Client: The target is an Hpt domain-containing protein from Gemmobacter: MACAVIALSPREFLREDAGAISEICDRLGPDTAARVLARSIEDLALAVAAIATQVRLHDLADVQWHSRRVQKLALGLGLISLANVAGDLRRSHSDPTAFAAVCARLMRVASRSLVGLSREWVAGR

The starting nanobody, numbered sequentially along its chain: QVQLQESGGGLVQAGGSLRLSCAASGSIFDIYAMGWYRQAPGKEREFVAGIIFSGDTYYADSVKGRFTISRDNDTVYLQMNSLKPEDTAVYYCAASTVSLLFSLSNVAYWGQGTQVTVSS

Modelled complex:
């Protein structure tokens, strides 16, 4: 286990289940799956952005709702780390310090999780 | 919460048509997608067709070209043409609070099901 991996610890390993997207492709066929995946990735990005907006407005009820959406979408796309952080955010809503820390982590994990998927399934549509 | 009420199932000869309806009521403003799953005896529940409220439609390959999903307000329809005995199943209306209706884990609400039987 290399120290270089530990030096990159602020950039968490992202756990992904590659089988999730493969299953969508197998069930729907390539053309339909591409449309579904692009829409789901866009909806996930919008749900994450909604959380950031609602945190700025201190509307924690809407954050809970959007966090559930992020968790469901992430699991469906095989984005395990993102789903876990969304779950953590839901569990931390009554502790303001923990909530703020988890929200920052959510934004970082979401950004990293979505960049590759957006390039593969959304860009150039 | 959301209630889904299905209708339109029944018995039909192979090659025939049926039209299923699903009316959503209750706290429906959070519903972003509706659609249909089906379950034949001894098999897992499988996706058939879905419509997201932006208007996009999605079909399983096994029904593409034969089934058409449509929406009128809070009611979703499944027009099933050229029915085959393999289409025999209980058909369930499904609703999701996300546009990803194609995984069982994303379905938030289920109807009680309506039987479709296609005889040879």
């Amino acid at each position: 286990m290399a120290c270089a991996v530990i030096a990159l610890s602020p950039r968490e390993f992202l756990r992904e289940d590659a089988g999730a997207i493969s299953e969508i492709c197998d069930r729907l066929g390539p053309d339909t799956a591409a449309r579904v995946l692009a829409r789901s990735i866009e909806d996930l990005a919008l749900a994450v952005a909604a959380i950031a907006t609602q945190v700025r407005l201190h509307d924690l009820a809407d954050v809970q709702w959007h966090s559930r959406r992020v968790q469901k979408l992430a699991l469906g796309l095989g984005l395990i780390s993102l789903a876990n952080v969304a779950g953590d955010l839901r569990r931390s809503h009554s502790d303001p310090t923990a909530f703020a820390a988890v929200c920052a982590r959510l934004m970082r994990v979401a950004s990293r999780s979505l960049v590759g998927l957006s390039r593969e399934w959304v860009a150039g549509r | 919460q959301v209630q889904l009420q299905e209708s339109g199932g029944g018995l039909v000869q192979a090659g025939g048509s049926l039209r299923l309806s699903c009316a959503a009521s209750g706290s429906i403003f959070d519903i972003y997608a509706m659609g249909w799953y089906r379950q034949a005896p001894g098999k897992e529940r499988e996706f058939v067709a879905g419509i997201i409220f932006s208007g996009d439609t999605y079909y399983a390959d096994s029904v593409k070209g034969r089934f058409t999903i449509s929406r009128d307000n809070d009611t979703v329809y499944l027009q099933m043409n050229s029915l085959k005995p393999e289409d025999t199943a209980v058909y369930y209306c499904a609703a999701s609070t996300v546009s990803l209706l194609f995984s069982l884990s994303n379905v938030a609400y289920w109807g009680q099901g309506t039987q479709v039987t296609v005889s040879s």

Consultant: All structures and outcomes here are computed, not measured, with each effect coming from a comparison of modelled interfaces.

Client: What happens with p.Asp30Val and p.Ala108Leu in the binder?

Consultant: Asp30, in CDR1, hydrogen-bonds to and rests against target Trp65, while Ala108, in CDR3, grazes target Lys72. Predicted affinity is lower, with no reliable binding pose. Valine cannot make that side-chain hydrogen bond, though either replacement could be responsible.

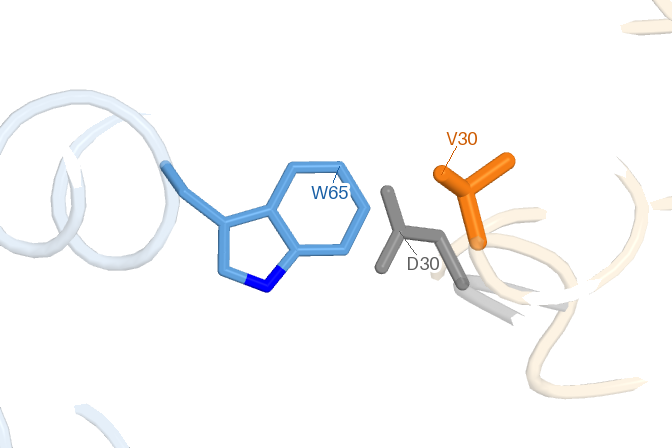
Binder p.Asp30Val beside target Trp65, with the old side chain gray, the new one orange and the target blue. These views use one predicted model apiece and draw its polar contacts as dashes; the text counts only contacts that most of the models share.

Client: And p.Leu100Pro with p.Leu101Phe, both in CDR3?

Consultant: Leu100 lies against target Ser40, Leu73 and Gly76, and Leu101 has no consistent contact. Predicted affinity is essentially unchanged, so the start remains the running best. Pro100 meets target Ile24, Ser40, Gly76 and Leu77, while Phe101 only brushes the surface. Binder Glu44 gains a salt bridge to target Arg27, and binder Val98 loses target Leu73. Gains and losses may cancel.

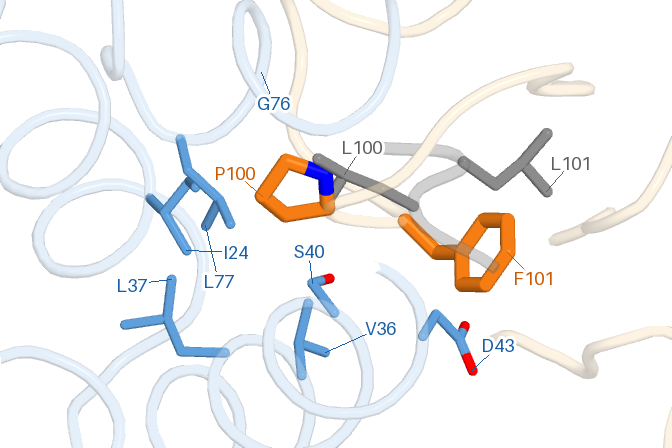
Binder p.Leu100Pro and p.Leu101Phe near target Ile24, Ser40, Gly76 and Leu77.

Client: What about p.Leu100Gly and p.Asn106Gly?

Consultant: Besides Leu100, this changes a CDR3 asparagine that lightly touches target Lys72, Leu73 and Gly76. The variant has lower predicted affinity and no dependable pose. Two glycines remove side-chain contact and may loosen the loop.

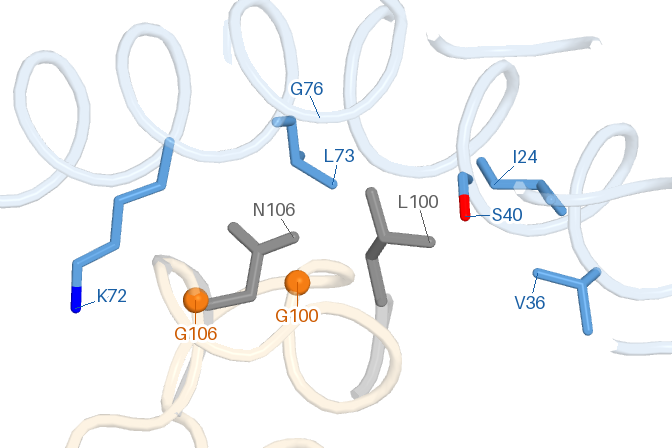
Binder p.Leu100Gly and p.Asn106Gly laid onto the earlier pose, near target Ser40, Lys72, Leu73 and Gly76.

Client: How do p.Asp30Trp, p.Tyr59Leu and p.Ser99Arg fare?

Consultant: Asp30 bonds to target Trp65, Tyr59 in CDR2 skims target Leu28 and Thr32, and Ser99 in CDR3 hydrogen-bonds to target Asp43. Predicted affinity falls, and the placement is uncertain. Arginine could pair with aspartate, but may be too long for a serine's space. Its effect is not isolated.

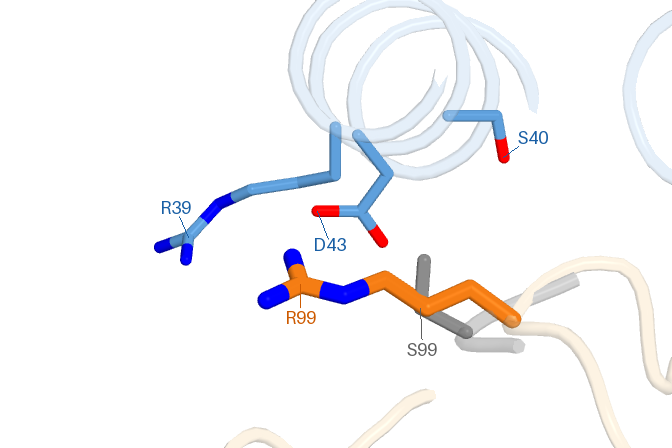
Binder p.Ser99Arg near target Arg39, Ser40 and Asp43.

Client: Suppose we combine p.Ile52Phe, p.Leu100Ile and p.Asn106Ile.

Consultant: Ile52, in CDR2, leans on target Arg39, while Leu100 and Asn106 both reach target Leu73 and Gly76. Predicted affinity comes out lower, without a trustworthy pose. Isoleucine branches close to the backbone, so two more might distort CDR3, but the cause is unresolved.

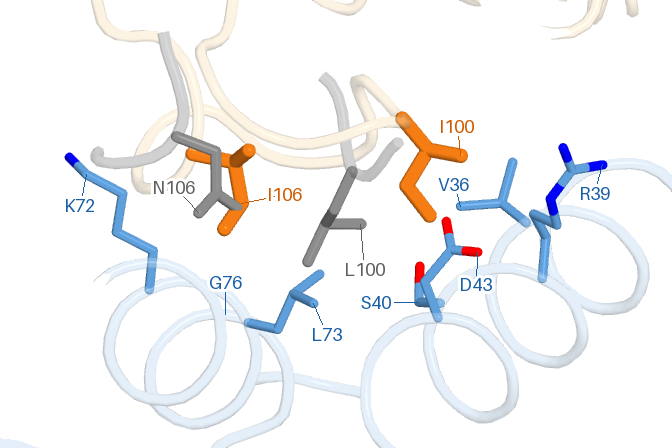
Binder p.Leu100Ile and p.Asn106Ile near target Ser40, Lys72, Leu73 and Gly76.

Client: What of p.Asp56Met, p.Tyr58Arg and p.Phe102Leu?

Consultant: In CDR2, Asp56 just reaches target Arg35 and Arg39, and Tyr58 covers target Thr32, Arg35 and Val36. Phe102, in CDR3, sits against target Leu28 and Val36. The result is lower predicted affinity and no settled pose. Removing a negative charge and adding a positive one beside two target arginines is a plausible cause.

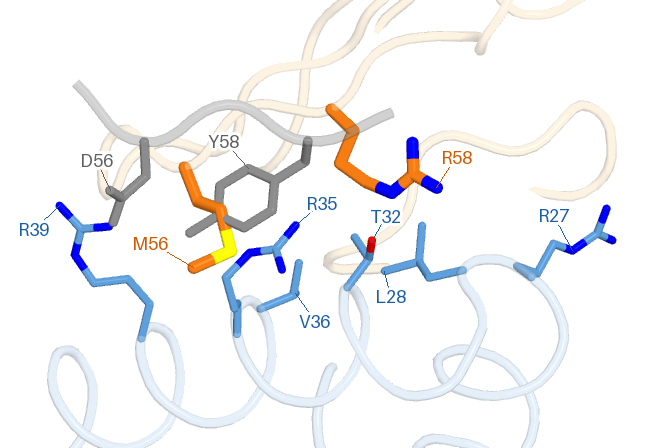
Binder p.Tyr58Arg and p.Asp56Met near target Thr32, Arg35, Val36 and Arg39.

Client: And p.Tyr32Phe, p.Asp56Gly and p.Asn106Ser?

Consultant: Tyr32, in CDR1, rests on target Trp65 and Arg69, while Asp56 and Asn106 make only glancing contacts. Predicted affinity drops, and no clear pose emerges. A hydroxyl, a charge and an amide disappear together, so any of these polar groups might matter.

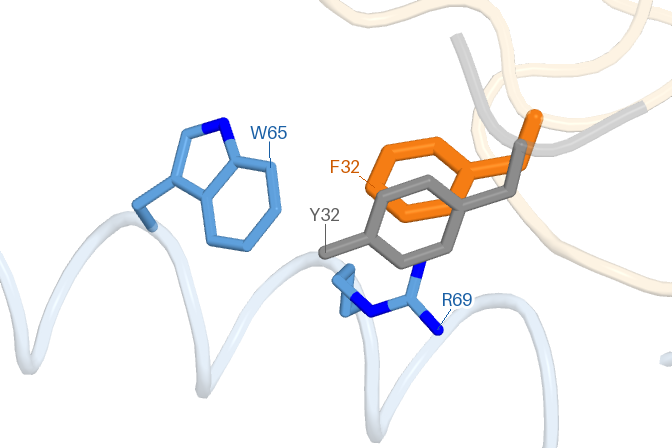
Binder p.Tyr32Phe beside target Trp65 and Arg69.

Client: How about p.Ile52Trp with p.Phe102Tyr?

Consultant: Ile52 contacts target Arg39, and Phe102 contacts target Leu28 and Val36. This pair has lower predicted affinity and cannot be placed with confidence. Tyrosine may push a hydroxyl into a greasy patch, although the tryptophan's share is unknown.

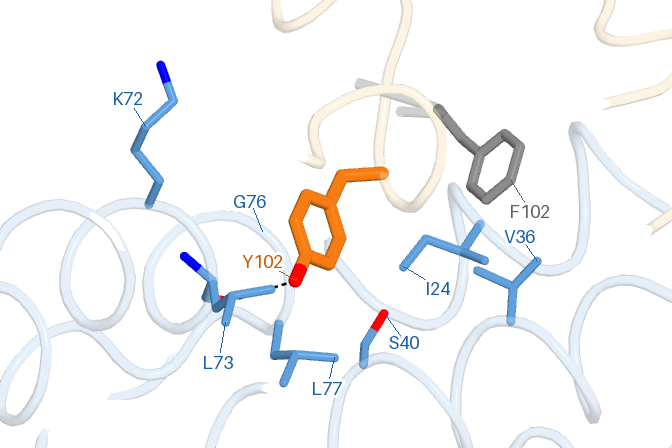
Binder p.Phe102Tyr with target Ile24, Val36 and Leu77 among the residues drawn.

Client: What do p.Tyr32Ala and p.Tyr58Asn do?

Consultant: Tyr32 lies on target Trp65 and Arg69, and Tyr58 on target Thr32, Arg35 and Val36. Predicted affinity is lower, and the pose is doubtful. The small replacements probably cannot cover the surface that the two rings do.

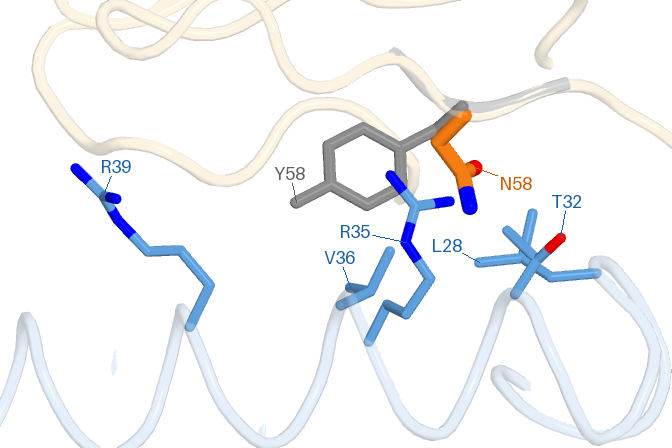
Binder p.Tyr58Asn laid onto the earlier pose, near target Thr32, Arg35 and Val36.

Client: And p.Ser54Trp alone?

Consultant: Ser54, in CDR2, hydrogen-bonds to target Arg39. Replacing it lowers predicted affinity and leaves no reliable pose. Tryptophan removes the hydroxyl and adds considerable bulk, so this site probably prefers something small or polar.

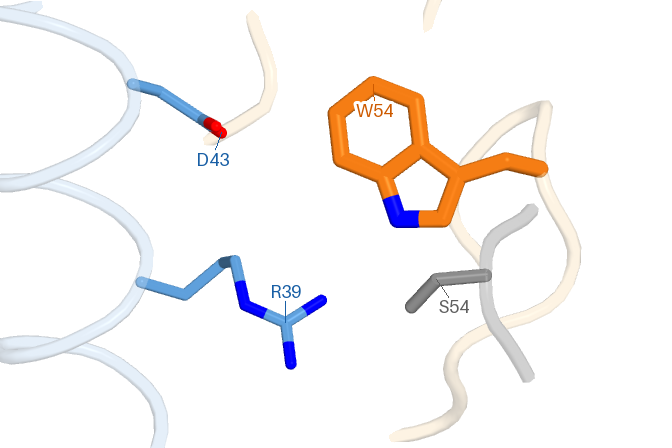
Binder p.Ser54Trp near target Arg39 and Asp43.

Client: What about p.Ile52Thr, p.Thr97Leu and p.Ser105Arg?

Consultant: Ile52 touches target Arg39. In CDR3, Thr97 has a backbone hydrogen bond with target Arg69, and Ser105 has no lasting contact. Predicted affinity declines, with the placement unresolved. Threonine offers less nonpolar surface than isoleucine, but the contacts do not single out a cause.

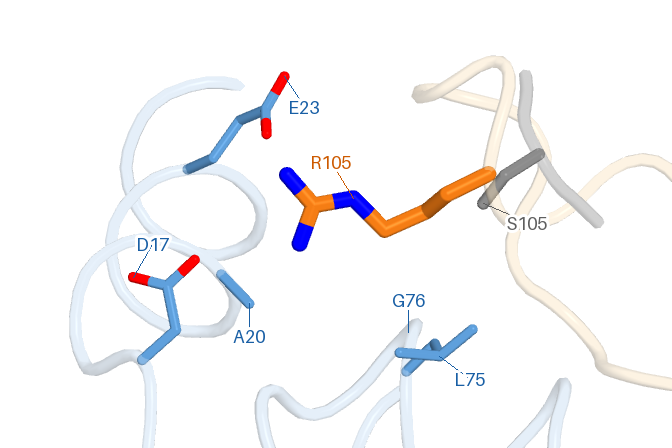
Binder p.Ser105Arg near target Asp17, Glu23 and Leu75.

Client: What does p.Asp56Glu do?

Consultant: Asp56 sits at the edge of contact with target Arg35 and Arg39. Predicted affinity is higher, and this variant becomes the running best. Glu56 forms a salt bridge with target Arg39, and binder Ser99 gains a hydrogen bond to target Ser40. One extra methylene probably brings the same charge within reach.

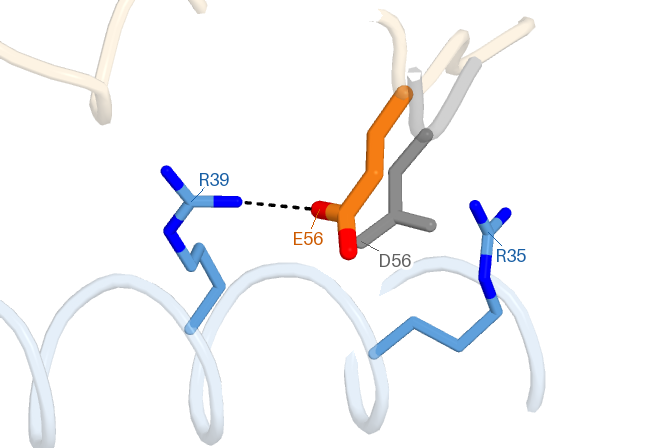
Binder p.Asp56Glu beside target Arg35 and Arg39.

Client: With Glu56 kept, what about p.Asn106Gly?

Consultant: Asn106 only brushes target Lys72, Leu73 and Gly76. Predicted affinity is much lower, and no convincing pose remains. Such light contacts do not explain so large a loss, so the asparagine may help shape CDR3.

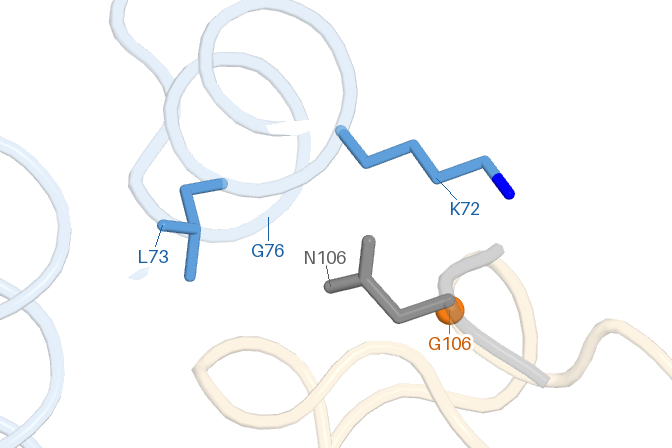
Binder p.Asn106Gly laid onto the earlier pose, near target Lys72, Leu73 and Gly76.

Client: And p.Asn106Arg instead?

Consultant: This replaces the same asparagine beside target Lys72. Predicted affinity falls sharply, again without a credible pose. Repulsion from the lysine could contribute, but since glycine is also unfavorable, the asparagine's own size and hydrogen bonding probably matter.

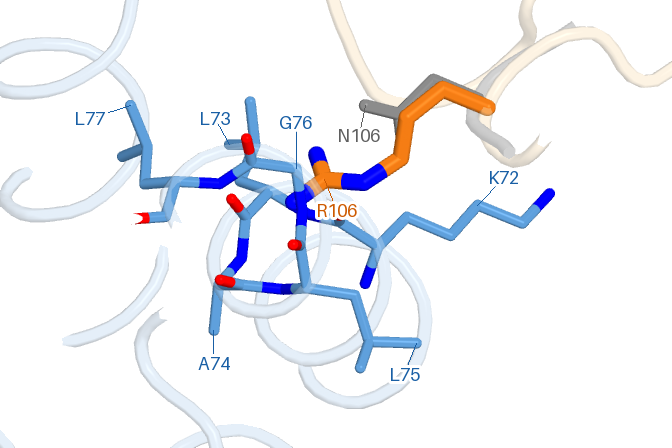
Binder p.Asn106Arg laid onto the earlier pose, near target Lys72, Leu73, Leu75 and Gly76.

Client: How does p.Ile52Trp fare with p.Phe102Ile?

Consultant: In the running best, Ile52 rests on target Arg39, and Phe102 on target Leu28 and Val36. Predicted affinity is much higher, so both replacements are carried forward. Trp52 spans target Val36 and Arg39, while Ile102 fits against target Ile24 and Leu28. The binder's framework adds hydrogen bonds, from Asp61 to target Arg27 and from Lys64 to target Leu28, both involving the target's backbone. Binder Tyr32 trades a hydrogen bond to target Asp43 for packing, and binder Tyr58 loses its packing on target Thr32 and Arg35.

A larger side chain at 52 and a smaller one at 102 may share the surface around target Val36 better. Neither is isolated, and the earlier Trp52 variant differs at both 56 and 102.

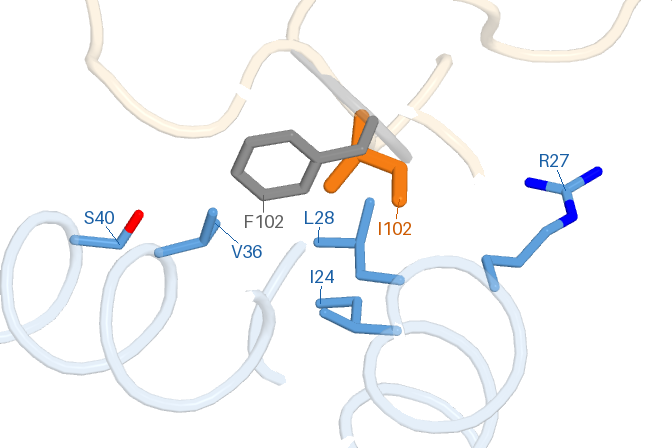
Binder p.Phe102Ile near target Ile24, Arg27, Leu28 and Val36.

Client: On that design, what about p.Thr57Gly, p.Tyr59Asp and p.Ala108Gln?

Consultant: Thr57, in CDR2, has a backbone hydrogen bond with target Arg35. Tyr59 grazes target Leu28 and Thr32, and Ala108 now has no stable contact. Predicted affinity rises, making this the running best. Gln108 hydrogen-bonds to target Lys72, while Gly57 and Asp59 touch the target only faintly. Binder Tyr58 regains target Thr32, and binder Lys64 loses its bond to target Leu28. Glutamine's reach to the lysine is a plausible contributor, though the three share the credit.

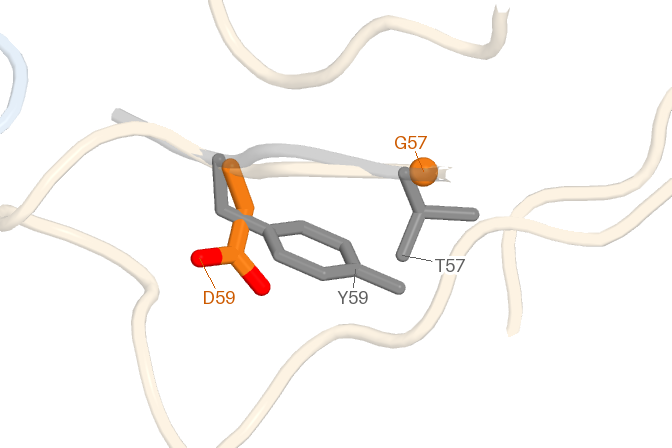
Binder p.Tyr59Asp and p.Thr57Gly, with no target residue close enough to be drawn.

Client: What happens with p.Val98Ile, p.Leu100Pro and p.Ile102Phe?

Consultant: All three lie in CDR3. Val98 packs against target Arg69, Lys72 and Leu73, Leu100 against target Ile24, Ser40, Gly76 and Leu77, and Ile102 against target Ile24, Arg27 and Leu28. Predicted affinity is far lower, and the binder shifts. Ile98 and Pro100 keep only marginal contacts, and Phe102 holds target Ile24 and Arg27 but not Leu28. Binder Asp30, Tyr32 and Asp61 also lose packing. Since Pro100 and Phe102 are tolerated together in an earlier variant, the problem probably lies with Ile98 or with how the combination fits this design.

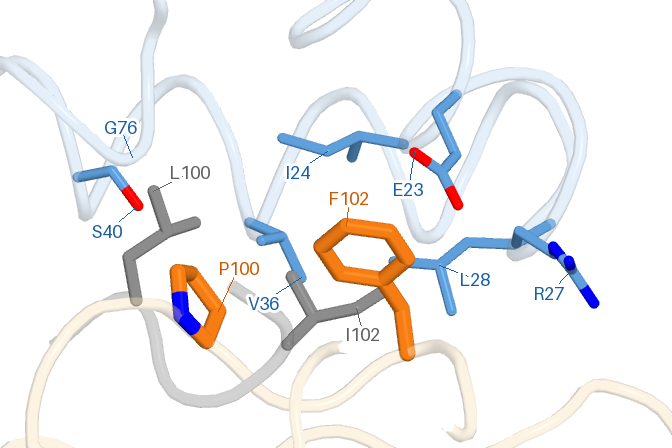
Binder p.Leu100Pro and p.Ile102Phe near target Ile24, Arg27, Leu28 and Ser40.

Client: And p.Leu100Phe alone?

Consultant: Leu100 nestles among target Ile24, Ser40, Gly76 and Leu77. The replacement gives lower predicted affinity and is not kept. Phe100 reaches target Val36 but gives up Leu77, while binder Tyr32 loses target Asp43 and binder Tyr58 loses target Thr32. The ring probably fits this hollow less well and disturbs contacts elsewhere.

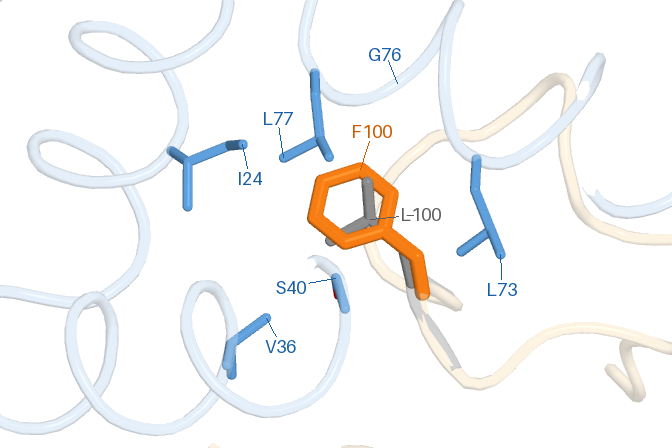
Binder p.Leu100Phe among target Ile24, Val36, Ser40, Gly76 and Leu77.

Client: Which design is best overall?

Consultant: The one carrying p.Ile52Trp, p.Asp56Glu, p.Thr57Gly, p.Tyr59Asp, p.Phe102Ile and p.Ala108Gln. Its interface is modelled with confidence, and its predicted affinity is much higher than the start's.

Its sequence is: QVQLQESGGGLVQAGGSLRLSCAASGSIFDIYAMGWYRQAPGKEREFVAGIWFSGEGYDADSVKGRFTISRDNDTVYLQMNSLKPEDTAVYYCAASTVSLLISLSNVQYWGQGTQVTVSS

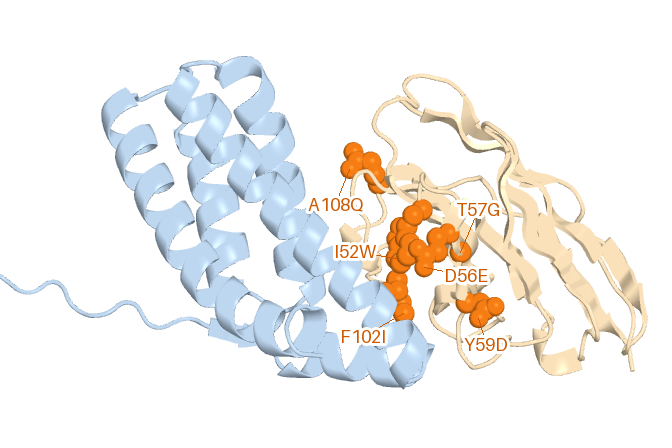
The final complex, with the target pale blue, the binder pale orange and the side chains that differ from the start as orange spheres.

Client: So what does this target want from a binder?

Consultant: The predictions favor aliphatic side chains in CDR3 against the target's helices: Val98 on target Arg69, Lys72 and Leu73, Leu100 by target Gly76 and Leu77, and Ile102 on target Ile24 and Leu28. Neutral polar residues flank them. Binder Ser99 hydrogen-bonds to target Ser40 and Asp43, Asn106 to the backbone of target Lys72, and Gln108 to that same lysine.

In CDR2, they favor the rings of Trp52 and Tyr58 over target Val36, and an acid long enough to reach the target's arginines: Glu56 pairs with both Arg35 and Arg39 in the final model. In CDR1, Asp30 meets target Trp65, and Tyr32 meets target Arg39 and Asp43. Framework Phe47, Asp61 and Lys64 contact the target's stretch from Arg27 to Thr32.

The clearest things to avoid in the binder, each lowering predicted affinity on its own, are tryptophan at 54, phenylalanine at 100, and glycine or arginine at 106. Removing the acid at 56 or the tyrosines at 32 and 58 also looks unfavorable, though that evidence comes only from combined replacements.